Binder design against T4 RNA ligase 1-like N-terminal domain-containing protein

Target sequence: MTNEERMMKYFNADDLVDKGLVTSRYYPDLGLKIYKYARKVFYNNLWHLSPRLLECRGIVVGNEGNVVAWPFTKVFNLGENSTNLPDNKLVTAVEKKNGFLGVVSSHKGELLFSTTGSLDSPYCNLAKETIREQCGNLDLIKKVMGNENMTFMFEICHPSDPHIVQEDHGAYLIGCRYNDSGIMLPEAALDGIAKYLGAKRPHTVREIPFSYAKELAAETRGEGYMIRKPYYPYDLQLKIKSPYYLARKAVMRGKAWKIWDDDIFKRVDEEFYGMVNFIRNNYAEDVWNCLLEQERREILDYYFHNENYMQ

Starting minibinder sequence: LIEEYEKIMSRFLEIRMLLILAKHSGEEYIELDDGRIYTKEEMKELYKEYKKLVKEYKKELEKE

Co-folded model of the target and the binder:
């Protein structure tokens, strides 16, 4: 298929904005509009009202409605919104890096940096800085993006934006999408692009049964895995959060009193009961309540680094 | 079969993008997912082959 045979993709969710299901932001100096589904769609599980809601997670359109950036279609965690797959279904499992989504596209011959909700936020600037610092061949990729009408998606991991699980500082290339068709590139093409850019790539395990992908997610000390079809069209299918990530999140970001409530043991995998007991045995609830998230993280990092000696 | 089309299309997308990158970078050798290293000329031939296969399988699927 030649470039002349491709047609510009068009997208419009203004009717959903009018119904209060989508929010939009217009950037008059750029002639661009970004769409994001409203919080009520998520909290009230209103996804059935329109399939376009799943696309309203940072899709950017020009004044004519032409798609300028098309980040990942929304997918759910395993078990969320009746999301599941048969155990014997073949998938590709991609390590989920614990950062934030940085989106790069081409607009009027220049790189456009965005997130799921903004073209000009501090997170947009952090994504731009991280990508520019790490990647050496952005002029080459700008040409490819423009000629092919593509969107590149990165997971941005930066020390100034710490998360539940520590990640190496950098930009991880996690997806590339044709704006005209919505077709996603395979992992091998992402590896090639990352090589030219100097971008990082998450570890991938291809063509495995879903049951094995669930085992990988259960055992990792990372956030979890993104699950993709192993072949065309490479759709993201779901994500799986690790018990490790969920346990850390519960004590780092949950209300302190919940740690001292024995119901915590129903919400945290038994492998991590030692972590919960370490906190309860070495800190008072009111002391934990006053700790900053970073201080809690450091305490957990200490526990897990020394867990063979934590008895 | 849809499974065959999906595999052929997957290979086509890989070949096409890596060939595009090689043309822009000037690299002569490209490693594909099968672990083999191809010259740019070999990649051009693979591209032609897979483009033909994609068209053939798409036509067969439309008969369904």

All structures and outcomes described here are computed predictions, and none has been tested by experiment.

1. Mutating the binder from L to N at position 18 and A to F at position 22 likely makes it a looser binder than its parent, the starting design. The old residues graze the target, L18 at A188, A189 and G192 and A22 at Y196, whereas neither replacement keeps a steady contact. Among other shifts, binder M17 loses target M150 and L185. A polar amide or a bulky ring may disturb the seating of the binder's first helix.

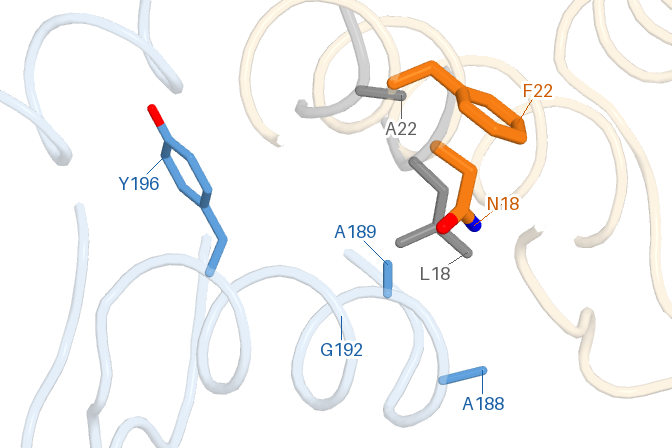
L to N at position 18 and A to F at position 22 near target A188, A189, G192 and Y196, with old side chains gray, new ones orange and target residues blue. Each close-up shows one of several predicted models, with close polar atoms joined by dashes; the description keeps to bonds found in a majority of the models.

2. The predicted binding outcome for A to K at position 22 with D to E at position 33 is a large loss against the parent. In the parent, A22 brushes target Y196, while the loop residue D33 rests on target A188 and forms a salt bridge with target R206. The variant cannot be placed reliably on the target, so contacts do not explain the loss.

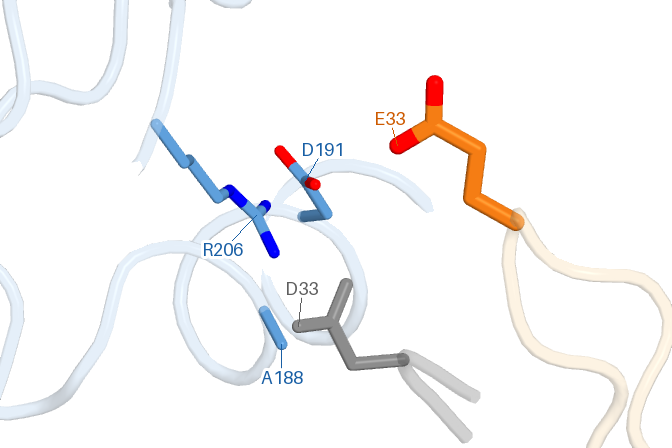
D to E at position 33, overlaid on the parent's pose, with target A188, D191 and R206.

3. E to Y at position 14 yields a binder expected to grip the target more firmly than the parent does. In the first helix, glutamate meets only target A188, whereas tyrosine covers A189 too. An aromatic ring probably suits these small nonpolar residues better than a carboxylate. The gain comes even though binder D33 gives up its packing against target A188 and its salt bridge to R206. This variant becomes the parent.

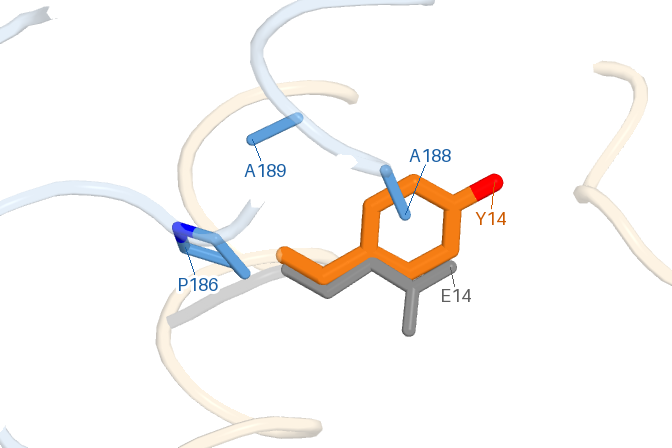
E to Y at position 14, with target P186, A188 and A189.

4. L to A at both positions 13 and 21 likely makes the binder far looser than the parent. Binder L13 lies against target Y232, and binder L21 against target I193 and Y196. With alanines, no dependable binding arrangement emerges. Methyl groups are presumably too short to fill these hydrophobic contacts, although the cost of each mutation is unknown.

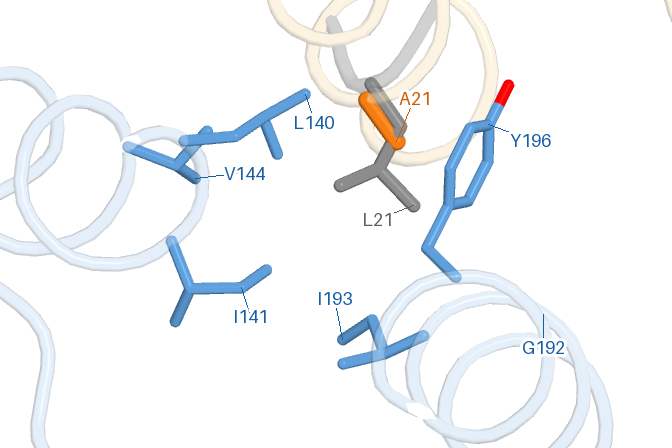
L to A at position 21, overlaid on the parent's pose, with target L140, I141, V144, G192, I193 and Y196.

5. For Y to P at position 14 with R to Q at position 16, the computed result is a large loss of binding relative to the parent. Binder Y14 covers target A188 and A189, while binder R16 forms a salt bridge with target E148 and a hydrogen bond with target Y178. The variant's placement is uncertain. Proline tends to disrupt helices and glutamine lacks the charge for a salt bridge, so either could be responsible.

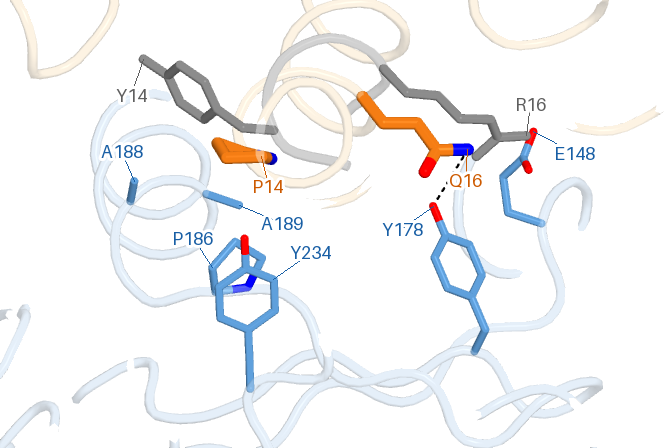
Y to P at position 14 and R to Q at position 16, with target E148, Y178, A188 and A189.

6. E to D at position 27 yields a binder predicted to grip about as firmly as the parent. Either acid in this loop leans on target Y196 and hydrogen-bonds to it, so the shorter side chain apparently reaches far enough. The parent keeps E27.

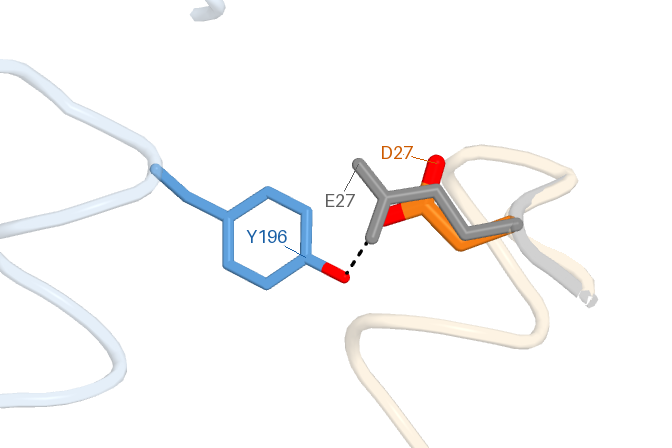
E to D at position 27, with target Y196.

7. L to W at position 13 with M to K at position 17 likely produces a much looser binder than the parent. The parent's L13 meets target Y232, and its M17 sits among target M150, L185, A189 and I193. No trustworthy complex is found for the variant. Burying a lysine charge in that nonpolar patch is probably costly, and tryptophan may be too large for its site.

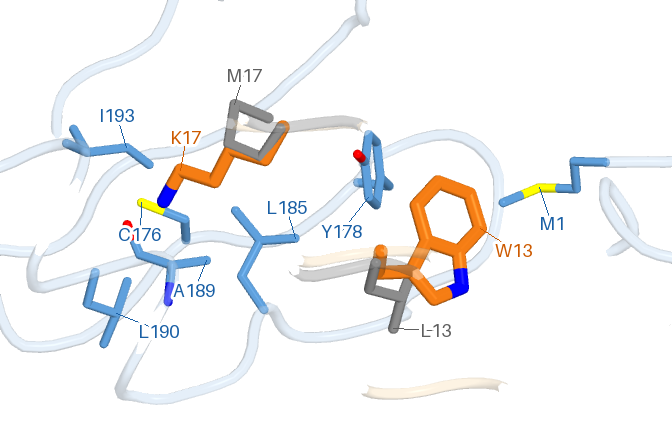
L to W at position 13 and M to K at position 17, overlaid on the parent's pose, with target residues including Y178, L185, A189 and I193.

8. The modelled binding outcome for L to M at position 18 with H to A at position 24, taking the parent as reference, is a gain. Methionine settles against target G192, which leucine only skims. Further along the helix, histidine's packing against target K143 and V144 gives way to alanine's light contact with these and L140. Flexible methionine may fit the surface over the glycine, and alanine may relieve crowding, but their contributions cannot be separated. Both mutations are carried forward in the new parent.

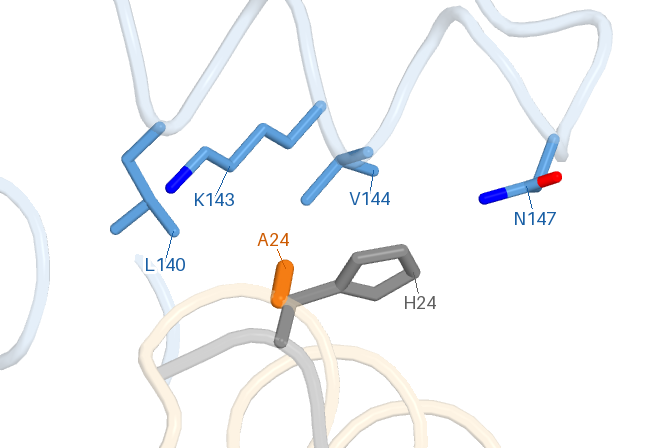
H to A at position 24, with target L140, K143, V144 and N147.

9. E to D at position 62 gives a binder expected to hold the target about as firmly as the parent. Neither residue, near the end of the second helix, makes a lasting target contact, and the charge is conserved. The mutation is not kept.

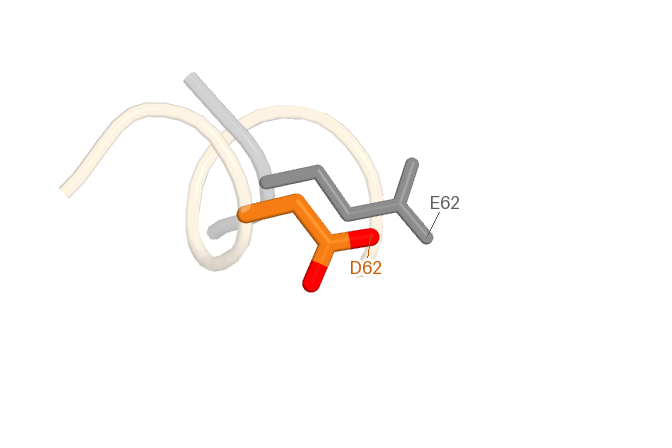
E to D at position 62, with no target residue close enough to draw.

10. K to M at position 40 with L to V at position 61 likely leaves the binder neither tighter nor looser than the parent. Both positions lie in the second helix and have no stable contact with the target before or after, which probably explains the tolerance. The parent stands.

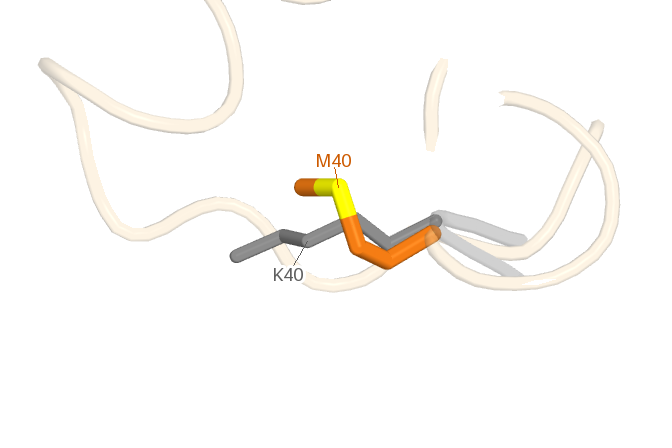
K to M at position 40, with no target residue nearby.

11. The predicted binding outcome for K to Q at position 48, set against the parent, is a wash. Neither side chain engages the target from the second helix, so this positive charge appears dispensable. The parent is unchanged.

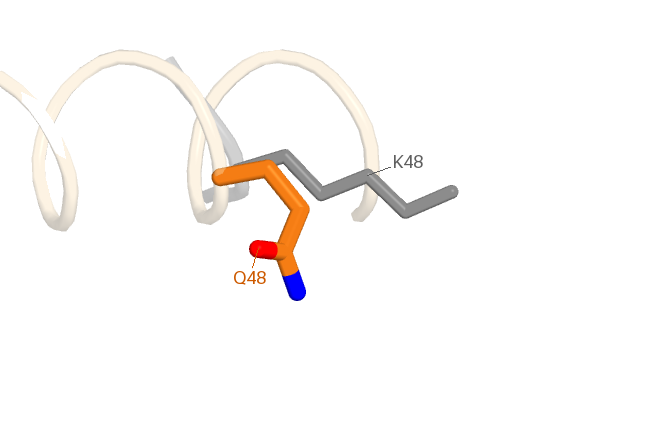
K to Q at position 48, with no target residue in drawing range.

12. S to A at position 25 with D to N at position 33 yields a binder computed to grip about as firmly as the parent. Alanine lies against target Y196 as serine does, and asparagine, like aspartate, only grazes target A188. Neither the hydroxyl nor the loop charge seems necessary. The mutations are not adopted.

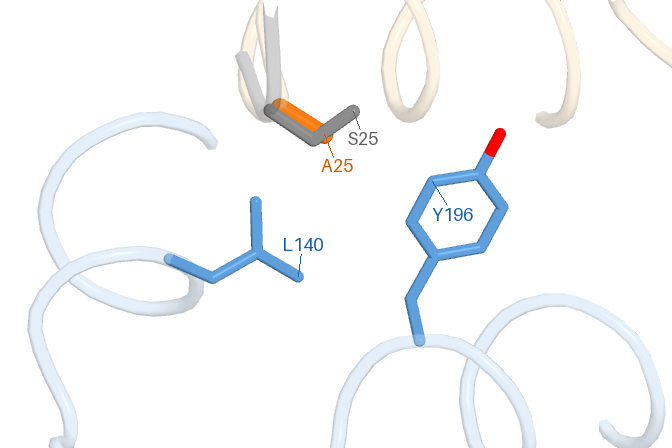
S to A at position 25, with target L140 and Y196.

13. S to A at position 25 with M to L at position 43 likely makes binding neither tighter nor looser than the parent's. Contact between position 25 and target Y196 again persists, while position 43, in the second helix, has no steady target partner with either side chain. The parent is retained.

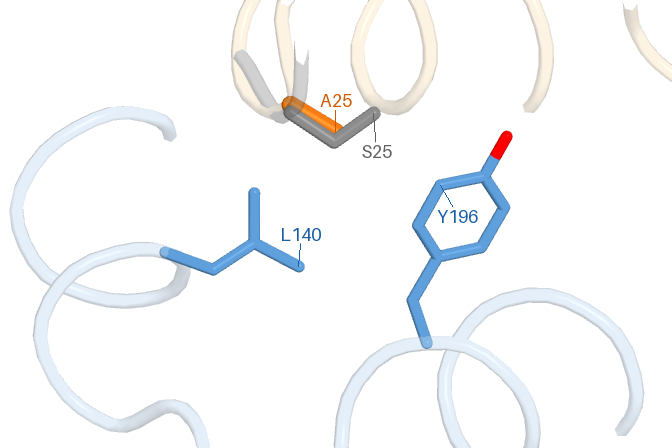
Target L140 and Y196 beside the binder's S to A mutation at position 25.

14. For A to D at position 24, the predicted outcome is a loss of binding relative to the parent. Alanine lightly touches target L140, K143 and V144, whereas aspartate presses against K143 without forming a salt bridge. Binder L21 gains target L140, but binder L13 loses target I183. A plausible reading is that a carboxylate sheds water at a cost beside this largely nonpolar surface, and the neighboring lysine does not compensate.

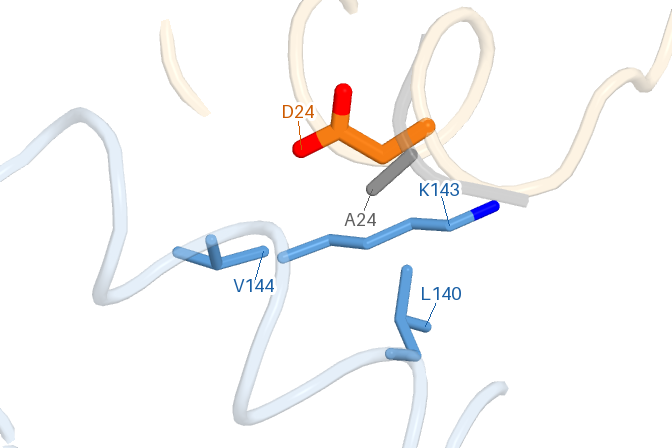
A to D at position 24, with target L140, K143 and V144.

15. S to A at position 25 with E to D at position 27 yields a binder whose modelled grip roughly matches the parent's. Both positions still rest against target Y196, and aspartate preserves the hydrogen bond, consistent with the earlier variants at these sites. Neither mutation is kept.

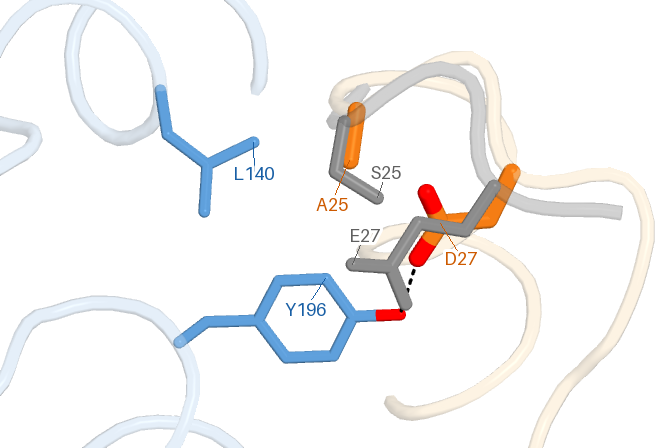
S to A at position 25 and E to D at position 27, with target L140 and Y196.

16. S to A at position 25 with I to V at position 30 likely makes the binder no tighter or looser than the parent. Alanine maintains the packing against target Y196. In the binder's strand, valine loses isoleucine's glancing contact with the same tyrosine, which seems to contribute little. The parent stays.

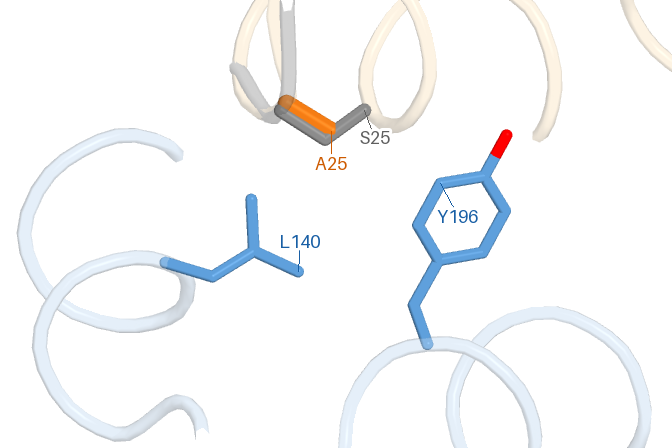
S to A at binder position 25, shown near target L140 and Y196.

17. The expected binding outcome for Y to D at position 5 with E to M at position 6, compared with the parent, is a loss. Early in the first helix, binder Y5 lies against target Y232, a contact that aspartate does not sustain. Position 6 only brushes target Y231 and Y232 with either residue. Lost aromatic packing is the likelier cause, although no variant isolates it.

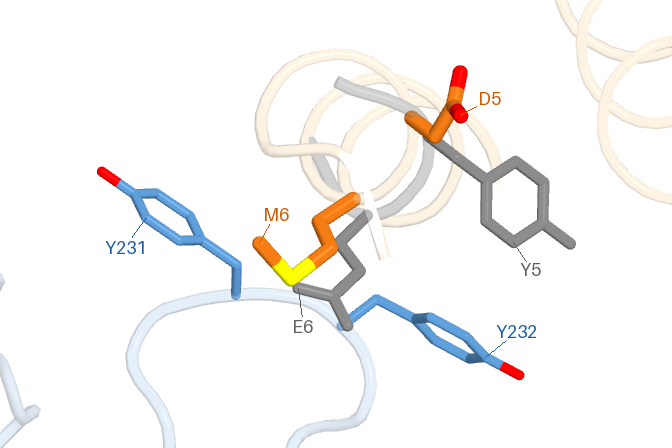
Y to D at position 5 and E to M at position 6, with target Y231 and Y232.

The best design is variant 8, which is predicted to bind far better than the starting design. It carries E to Y at position 14, L to M at position 18 and H to A at position 24.

Final sequence: LIEEYEKIMSRFLYIRMMLILAKASGEEYIELDDGRIYTKEEMKELYKEYKKLVKEYKKELEKE

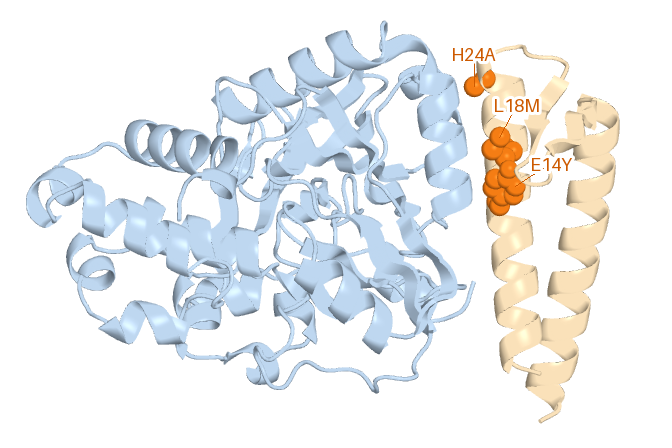
The final complex, with the target pale blue, the binder pale orange and side chains that differ from the start as orange spheres.

For this target, the predictions favor a helix with a broad nonpolar face. At its center, binder L13 meets target I183, P186 and Y232, binder M17 meets target M150, L185, A189 and I193, and binder L21 meets target I193 and Y196. Medium-sized hydrophobic side chains appear to suit these sites, though the evidence comes from paired mutations. Tyrosine at position 14, over target A188 and A189, is the one improvement traced to a single mutation. Methionine at 18, over target G192, is favored together with alanine at 24.

Around this center, the modelled interface places binder Y5 and M9 against target Y232, binder K7 against target Y231, and binder I20 against target V144 and E148. Binder S10 hydrogen-bonds to target Y234 and the Y232 backbone, binder R16 pairs with target E148 and Y178, and binder E31 forms a salt bridge with target K195. None of these binder positions is varied alone. Target Y196 accepts serine or alanine at binder position 25 and either acid at 27, and the mutations tried in the second helix make little difference.

The predictions disfavor aspartate at position 24. Less directly, they argue against a charge at 5 or 17, proline at 14, loss of the arginine at 16, a polar residue at 18, large residues at 22, tryptophan at 13, and trimming the leucines at 13 and 21 to alanine.